An antibody Fv against an Aerococcus thioesterase family protein

This site on a thioesterase family protein from Aerococcus offers a binder little hydrophobic surface. A helix with an exposed phenylalanine runs into an acidic loop, and lysines lie alongside. An antibody must meet both kinds of charge and repay polar groups for the water they lose. All structures and binding changes here are computational predictions, not experimental observations.

Target sequence: MQVHFTVLSHQLANYVGSGSLPVLSTPWLVAFVENAAVRFLRDQLEDNETTVGAHVELDHLTPSLEGEDIIVNIELVQHKKRFYEFSFEATCQGKLIGKGRHCRVKVDSQSFMTHAKSKS

Starting Fv: VH: QVQLVQSGAEVKKPGSSVKVSCKASGYNPDVLRISWVRQAPGQGLEYLGIISLANGETNYNEKFKGRVTITADKSTSTAYMELSSLRSEDTAVYYCARTLLSDTLTKVNMRVWGQGTMVTVSS VL: DVVMTQSPLSLPVTLGQPASISCRSSQSLFDEDYGTLLYWFQQRPGQSPRRLIYKASNRSSGVPDRFSGSGSGTDFTLKISRVEAEDVGVYYCMQSVQSPATFGQGTKLEIK

A model of the two together, with the target as the first chain:
Amino acid sequence: MQVHFTVLSHQLANYVGSGSLPVLSTPWLVAFVENAAVRFLRDQLEDNETTVGAHVELDHLTPSLEGEDIIVNIELVQHKKRFYEFSFEATCQGKLIGKGRHCRVKVDSQSFMTHAKSKS
Amino acid sequence: QVQLVQSGAEVKKPGSSVKVSCKASGYNPDVLRISWVRQAPGQGLEYLGIISLANGETNYNEKFKGRVTITADKSTSTAYMELSSLRSEDTAVYYCARTLLSDTLTKVNMRVWGQGTMVTVSS
Amino acid sequence: DVVMTQSPLSLPVTLGQPASISCRSSQSLFDEDYGTLLYWFQQRPGQSPRRLIYKASNRSSGVPDRFSGSGSGTDFTLKISRVEAEDVGVYYCMQSVQSPATFGQGTKLEIK
């Protein structure tokens, strides 16, 4: 599954504070990957369900500039009960800019939020 | 919109075969699973089997093993059910239904159903 | 195979009145990883089945809140708090804890 993103000014490292240069920030490349995984799983969820991110491994290999198009290619490599493991590659202008793995966990939305709010 | 659209009604003679198609629109085929259920006139529902479009893996109701073959074409998001050696008691409406992904094919939930395909077996 | 037994098989109801349909299984429908694998379907005259309830008690999208499911283990109930004319049809329970998935015989709901 391929998902397309455009690099926007608020996603640059100098805006986010994750670096001083006007290049796509590593946190926003992670956000693109997570968005792709959410879209991959969109039609796999009942109304009371969502997924939460549990793990990310990313090699951020090449800088990208504002206005450039990023393609995230995401593949489900393992599904075990409520755990979904993805591999991904991100490209820009046909060149590999990032790769790695991402794990999401399917949860009941209400139960998850109730537990998160309950600290006693 | 997410839909399952089945092929049209069929009239068949005993001893022949029928192949019903089920096209899934708006789904990611890498997580698409299609199960098949039939309903004889005035009767209840009977599960036939399931296929994962991702890898072609199937699981069959043992009652129909040897007569039912479920296949898929991932590139068109289409599943097929073929029933061979037809008898008059195979006269039924045949439904496809979508099941959400799980780590086994046996945990069906049939969230969305096709419109059904009437198969009539008569001499 | 898991045997699913519905009662009643025929259910005449006055409009606006509650209705209750029982489903019993020959074994527990509880799965440690997936919860209770019991589903309710509605089939209106001349239509394909529609899923009403998943995992015993959760309404599917677009199902009115007058429908509710309850139960655990081997004993389950579908309730309609106020029957409407559009509720006419046959109701089926289904289990998927064990292959093959199996359905109850159906309960035909009719308006008196």

Binder residues carry H: for the heavy chain or L: for the light chain, and target residues have no prefix. Numbering is sequential along each chain. Each mutant is built from, and compared with, the best design so far, called the incumbent.

At the start, CDR-H1 lies against Phe40 and Gln44 of the helix, while CDR-H3 reaches from Asp43 across to Lys81. The light chain meets Lys81 and the loop residues Glu46, Asp47 and Asn48.

The first mutant, H:A54S, adds a hydroxyl to a CDR-H2 alanine that has no lasting contact with the target. The prediction is that it leaves binding essentially unchanged. The serine also stays clear of the target, and new packing of H:Tyr27 against Asp43 brings no evident benefit. The starting design remains the incumbent.

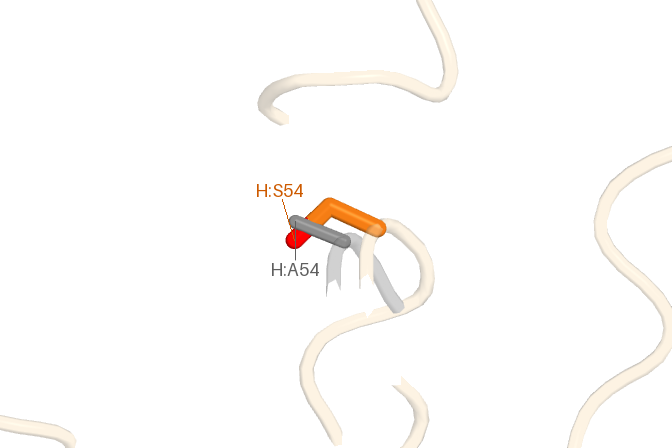
H:A54S, with the old side chain gray and the new one orange; target residues, blue in these close-ups, are too distant to appear here. The close-ups each come from a single predicted structure, whose polar contacts are dashed; the text goes by what most predictions agree on, which may be fewer bonds.

L:S60D replaces a CDR-L2 serine that only grazes Asp47. For this mutant, predicted association is on par with the incumbent, so the serine stays. The new carboxylate sits near the like charges of Glu46 and Asp47, but water may screen the repulsion at this edge of the interface.

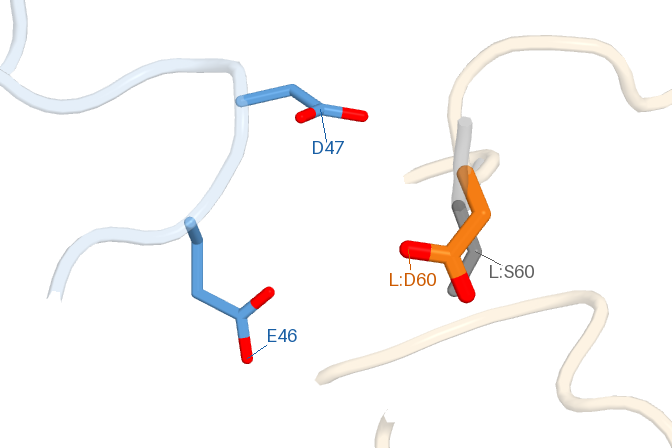
L:S60D with target residues Glu46 and Asp47.

In CDR-H3, H:Arg111 hydrogen-bonds to the Leu45 backbone and forms a salt bridge with Glu46. Introduced into the incumbent, H:R111K produces no net change in computed binding and is not adopted on its own. Lysine keeps the backbone bond but loses the bridge, which suggests that this bridge contributes little.

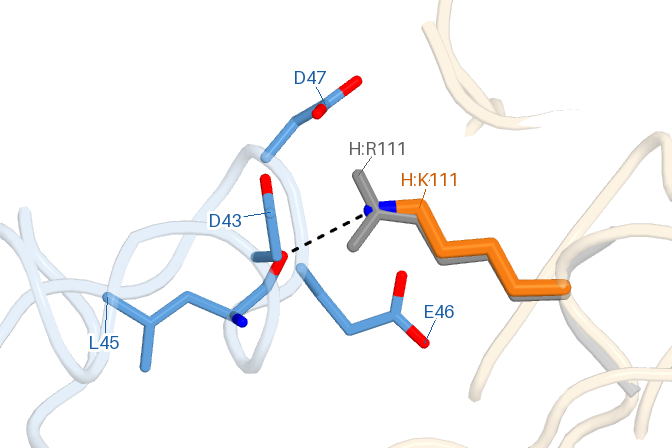
H:R111K with target residues Asp43, Leu45, Glu46 and Asp47.

The next mutant pairs H:L53V, at a CDR-H2 leucine with no steady target contact, with H:R111K at the arginine that holds Leu45 and Glu46. Predicted affinity improves, and this double mutant becomes the incumbent. H:Val53 stays off the target, while H:Lys111 keeps the Leu45 bond and now both packs and pairs with Glu46. In CDR-H1, H:Tyr27 meets Asp43, and H:Asn28 and H:Asp30 gain hydrogen bonds to the backbones of Phe40 and Met1, respectively. Some packing on Lys81 and Asn48 is lost. Since the lysine alone is neutral, the gain probably needs the valine, which may help CDR-H1 settle, either alone or together with the lysine.

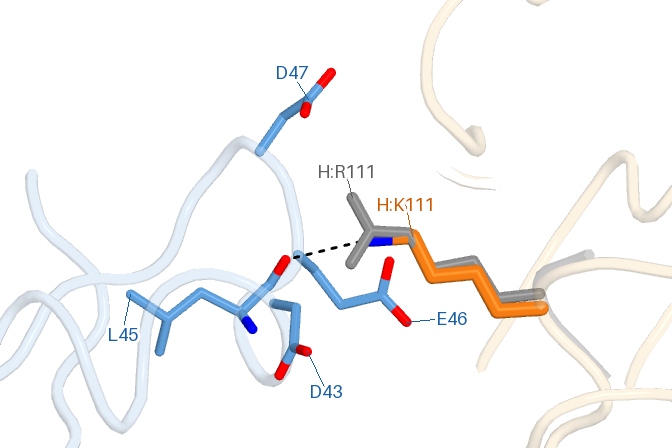
H:R111K in the double mutant, with target residues Asp43, Leu45, Glu46 and Asp47.

H:V31I enlarges a CDR-H1 valine resting on Phe40 and Gln44, and the accompanying H:K111R restores arginine where lysine engages Leu45 and Glu46. The expectation is that the pair leaves binding about where it is. Both new residues keep the old contacts, as befits conservative substitutions, and the incumbent stands.

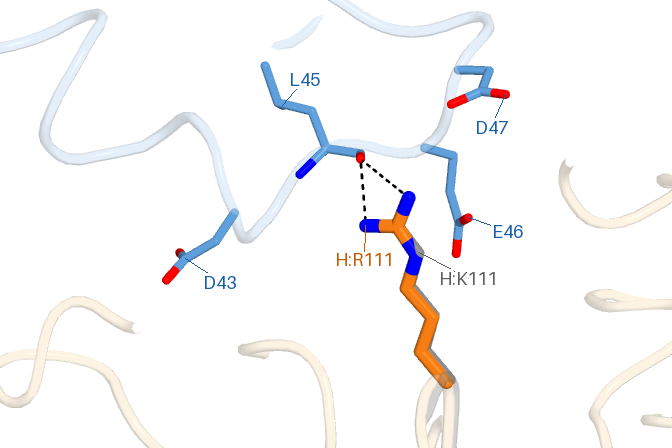
H:K111R with target residues Asp43, Leu45, Glu46 and Asp47.

H:K111W exchanges that same lysine, with its backbone bond and salt bridge, for a large neutral ring system. Modelled association is level with the incumbent, and lysine is retained. Tryptophan lies against Leu45 and Glu46 without either polar interaction, and H:Leu100 loses touch with Glu46. The ring's packing may compensate, and positive charge appears dispensable here.

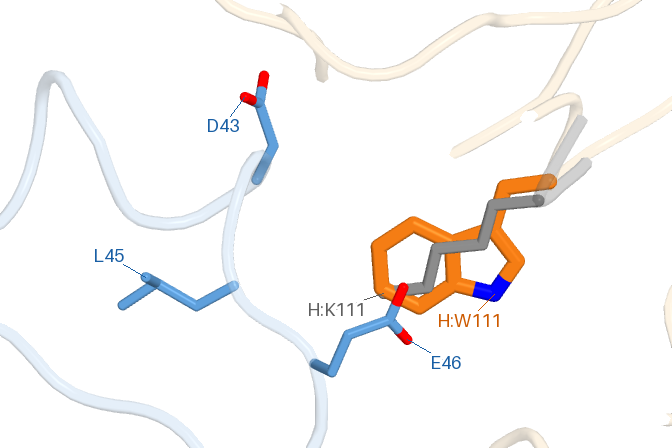
H:K111W with target residues Asp43, Leu45 and Glu46.

H:Pro29 sits in CDR-H1 without a persistent target contact. Introducing H:P29K produces a predicted gain in binding, and the substitution joins the incumbent. Lysine makes no steady contact either, and H:Leu100 loses its packing on Glu46, so the contacts do not explain the gain. Relief of proline's backbone constraint and distant attraction to the acidic patch are both possible.

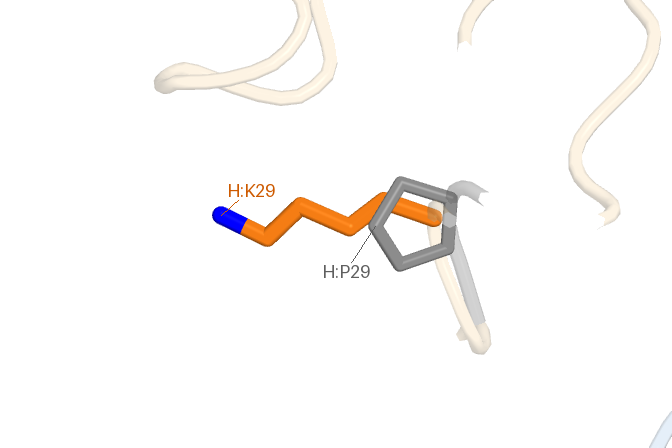
H:P29K, with no target residue near enough to draw.

H:D30Y and H:L101Q come together. The CDR-H1 aspartate bonds to the Met1 backbone and touches Phe40, while the CDR-H3 leucine leans on His79 and bonds to Gln44 through its own backbone. Predicted affinity worsens sharply, and neither substitution is kept. Tyrosine packs against Met1 and Phe40, and glutamine against His79, but both hydrogen bonds disappear, as does the packing of H:Tyr27 on Asp43 and L:Tyr34 on Lys81. New CDR-H3 contacts with Glu46 and Lys81 apparently cannot compensate. The loss cannot be assigned to either substitution alone.

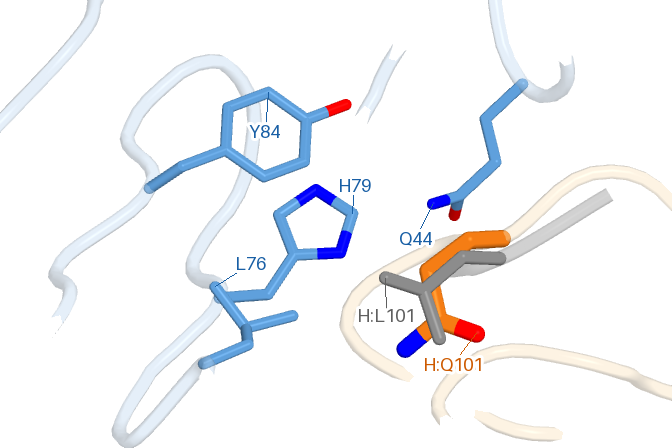
H:L101Q with target residues Gln44, Leu76, His79 and Tyr84.

H:N28V replaces the CDR-H1 asparagine that bonds to the Phe40 backbone and, through its own backbone, to Asp43. The prediction is that it weakens binding, so asparagine stays. Valine rests against Met1 and Phe40 but makes neither bond. Nonpolar contact seems a poor exchange for well-placed hydrogen bonds to this helix.

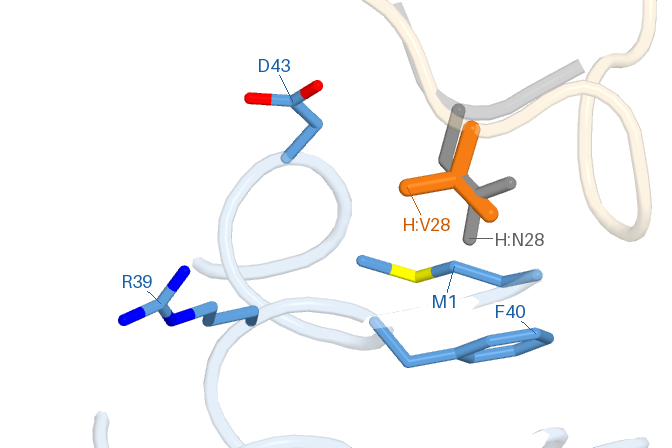
H:N28V with target residues Met1, Arg39, Phe40 and Asp43.

L:Y54G removes a framework tyrosine side chain that lies against Glu46 and hydrogen-bonds to Asn48. Computed association is strongly disfavored relative to the incumbent, which stands. Glycine reaches neither residue. The H:Lys111 salt bridge and the packing of H:Tyr27 and L:Tyr34 also go, although the CDR-H3 leucines gain contacts. The tyrosine probably braces the acidic loop, with its ring providing a surface and its hydroxyl a polar partner.

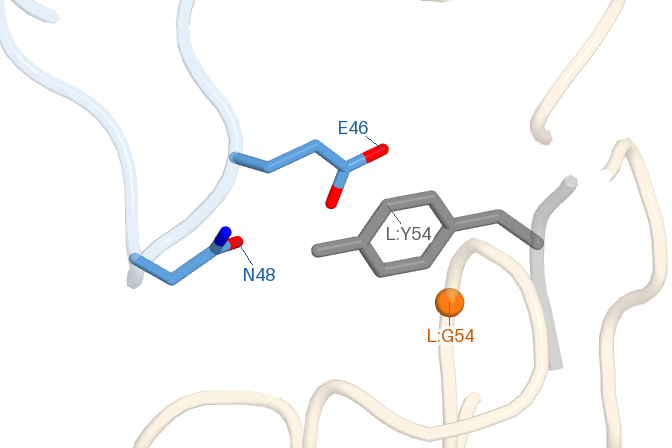
L:Y54G with target residues Glu46 and Asn48.

H:Ser102 in CDR-H3 just brushes His79. Placed in the incumbent, H:S102Y produces a loss in predicted binding and is dropped. The tyrosine hardly engages His79 either, and its neighbors actually gain contacts, so the cause is unclear. The loop may accommodate the bulk poorly.

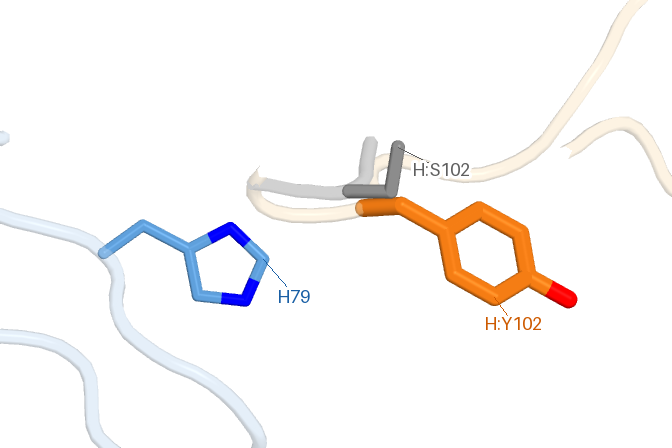
H:S102Y with target residue His79.

H:M110I changes a CDR-H3 methionine that has no regular contact with the target. Predicted affinity is maintained, and the incumbent is unchanged. Isoleucine likewise makes no contact, so either hydrophobic residue seems to serve.

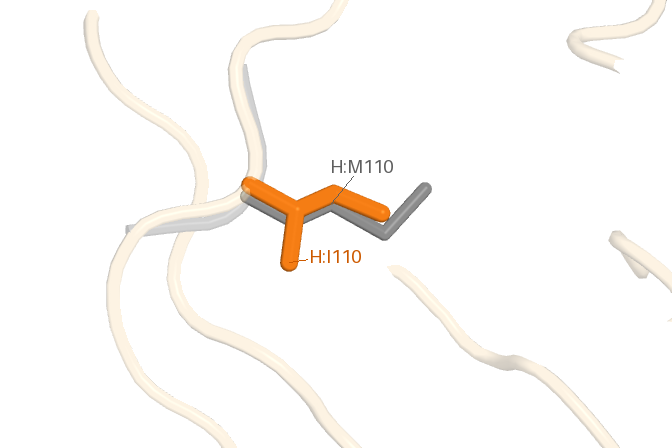
H:M110I, with no target residue close enough to show.

H:G26R puts a long cationic side chain on a CDR-H1 glycine that skims Asp43. It is expected to weaken binding and is not carried forward. Despite the nearby acid, arginine finds no stable partner. Glycine may permit a backbone shape that arginine adopts less easily.

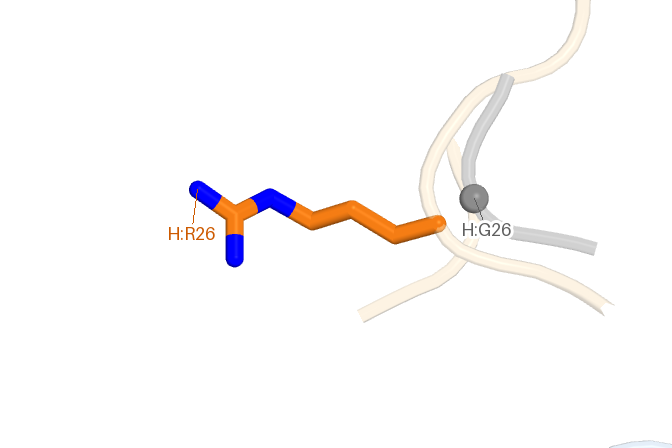
H:G26R, with no target residue within drawing range.

H:K29S shortens and neutralizes the CDR-H1 lysine, which has no steady target contact. Modelled association is heavily disfavored relative to the incumbent, so lysine remains. Serine also stays off the target, and H:Leu100 regains Glu46, leaving the contacts uninformative again. Merely removing proline now looks insufficient to explain the earlier gain, and lysine's charge or length probably matters.

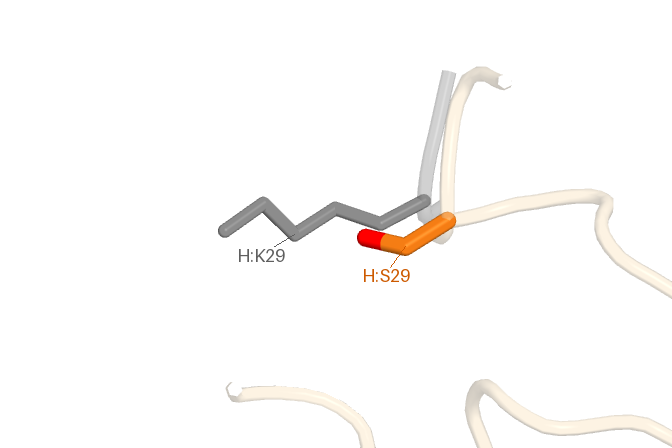
H:K29S, with no target residue near enough to appear.

H:L100S alters a CDR-H3 leucine lying on Gln44, while L:D33Y replaces a CDR-L1 aspartate that packs and forms a salt bridge with Lys81. Introduced together, they produce a large loss in computed binding and are discarded. Serine trades the packing for a hydrogen bond to the Gln44 backbone, and tyrosine touches Lys81 without balancing its charge. Either change, or both, could be responsible.

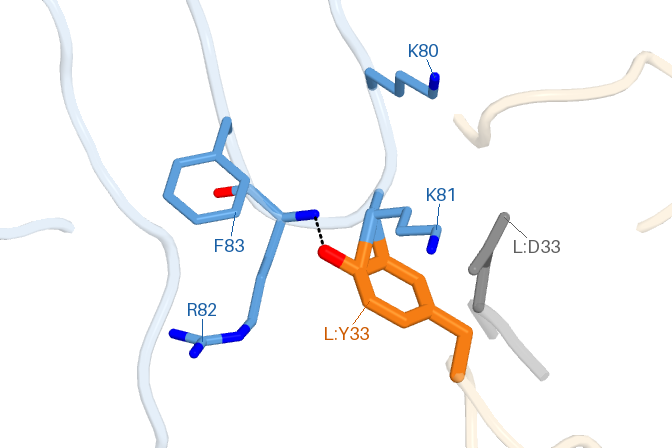
L:D33Y with target residues Lys80, Lys81, Arg82 and Phe83.

H:V31I now appears alone, at the valine against Phe40 and Gln44. Predicted affinity holds about steady, and valine stays. Isoleucine touches the same residues and H:Asp30 adds packing on Met1, so the extra carbon seems to fit without conferring an advantage.

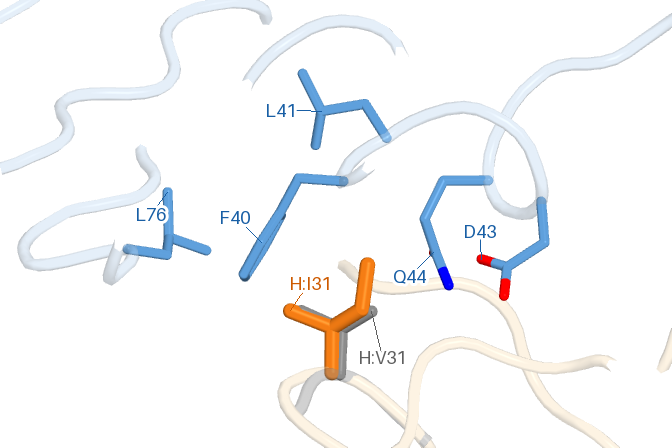
H:V31I with target residues Phe40, Leu41, Asp43, Gln44 and Leu76.

The best design overall carries H:P29K, H:L53V and H:R111K. It is predicted to bind far better than the starting Fv, and its interface is modelled with confidence.

Final Fv: VH: QVQLVQSGAEVKKPGSSVKVSCKASGYNKDVLRISWVRQAPGQGLEYLGIISVANGETNYNEKFKGRVTITADKSTSTAYMELSSLRSEDTAVYYCARTLLSDTLTKVNMKVWGQGTMVTVSS VL: DVVMTQSPLSLPVTLGQPASISCRSSQSLFDEDYGTLLYWFQQRPGQSPRRLIYKASNRSSGVPDRFSGSGSGTDFTLKISRVEAEDVGVYYCMQSVQSPATFGQGTKLEIK

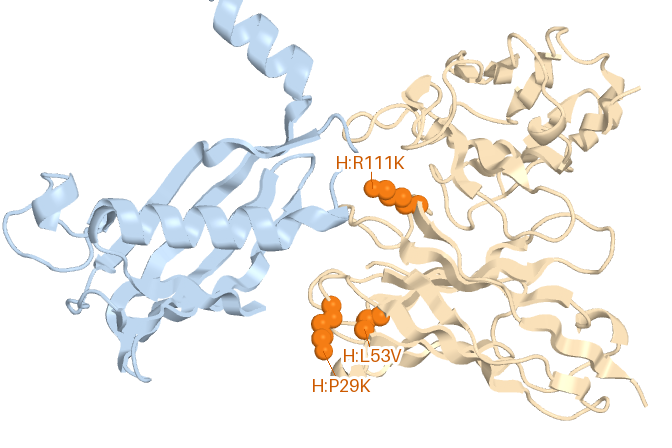
The final complex, with the target pale blue, the binder pale orange and side chains that differ from the start as orange spheres.

The predictions favor a binder that combines hydrogen bonds with modest hydrophobic packing along the helix. That means asparagine at H:28 to bond with Phe40 and Asp43, and valine or isoleucine at H:31 to cover Phe40 and Gln44. At the acidic loop they favor L:Tyr54 against Glu46 and Asn48, while H:111 accepts lysine, arginine or tryptophan. H:Arg98, L:Arg51 and L:Ser61 supply further polar contacts to Asp43, Glu46 and Asp47, respectively, but are untested. H:Asp30, H:Leu100, H:Leu101 and L:Asp33, the partner of Lys81, are worth preserving, although that evidence comes only from paired substitutions.

Away from direct contact, the predictions favor lysine over proline or serine at H:29, and probably valine at H:53. They argue against bulky replacements for H:Gly26 and H:Ser102, against stripping away the framework tyrosine, and against trading the hydrogen bonds at the helix for packing alone.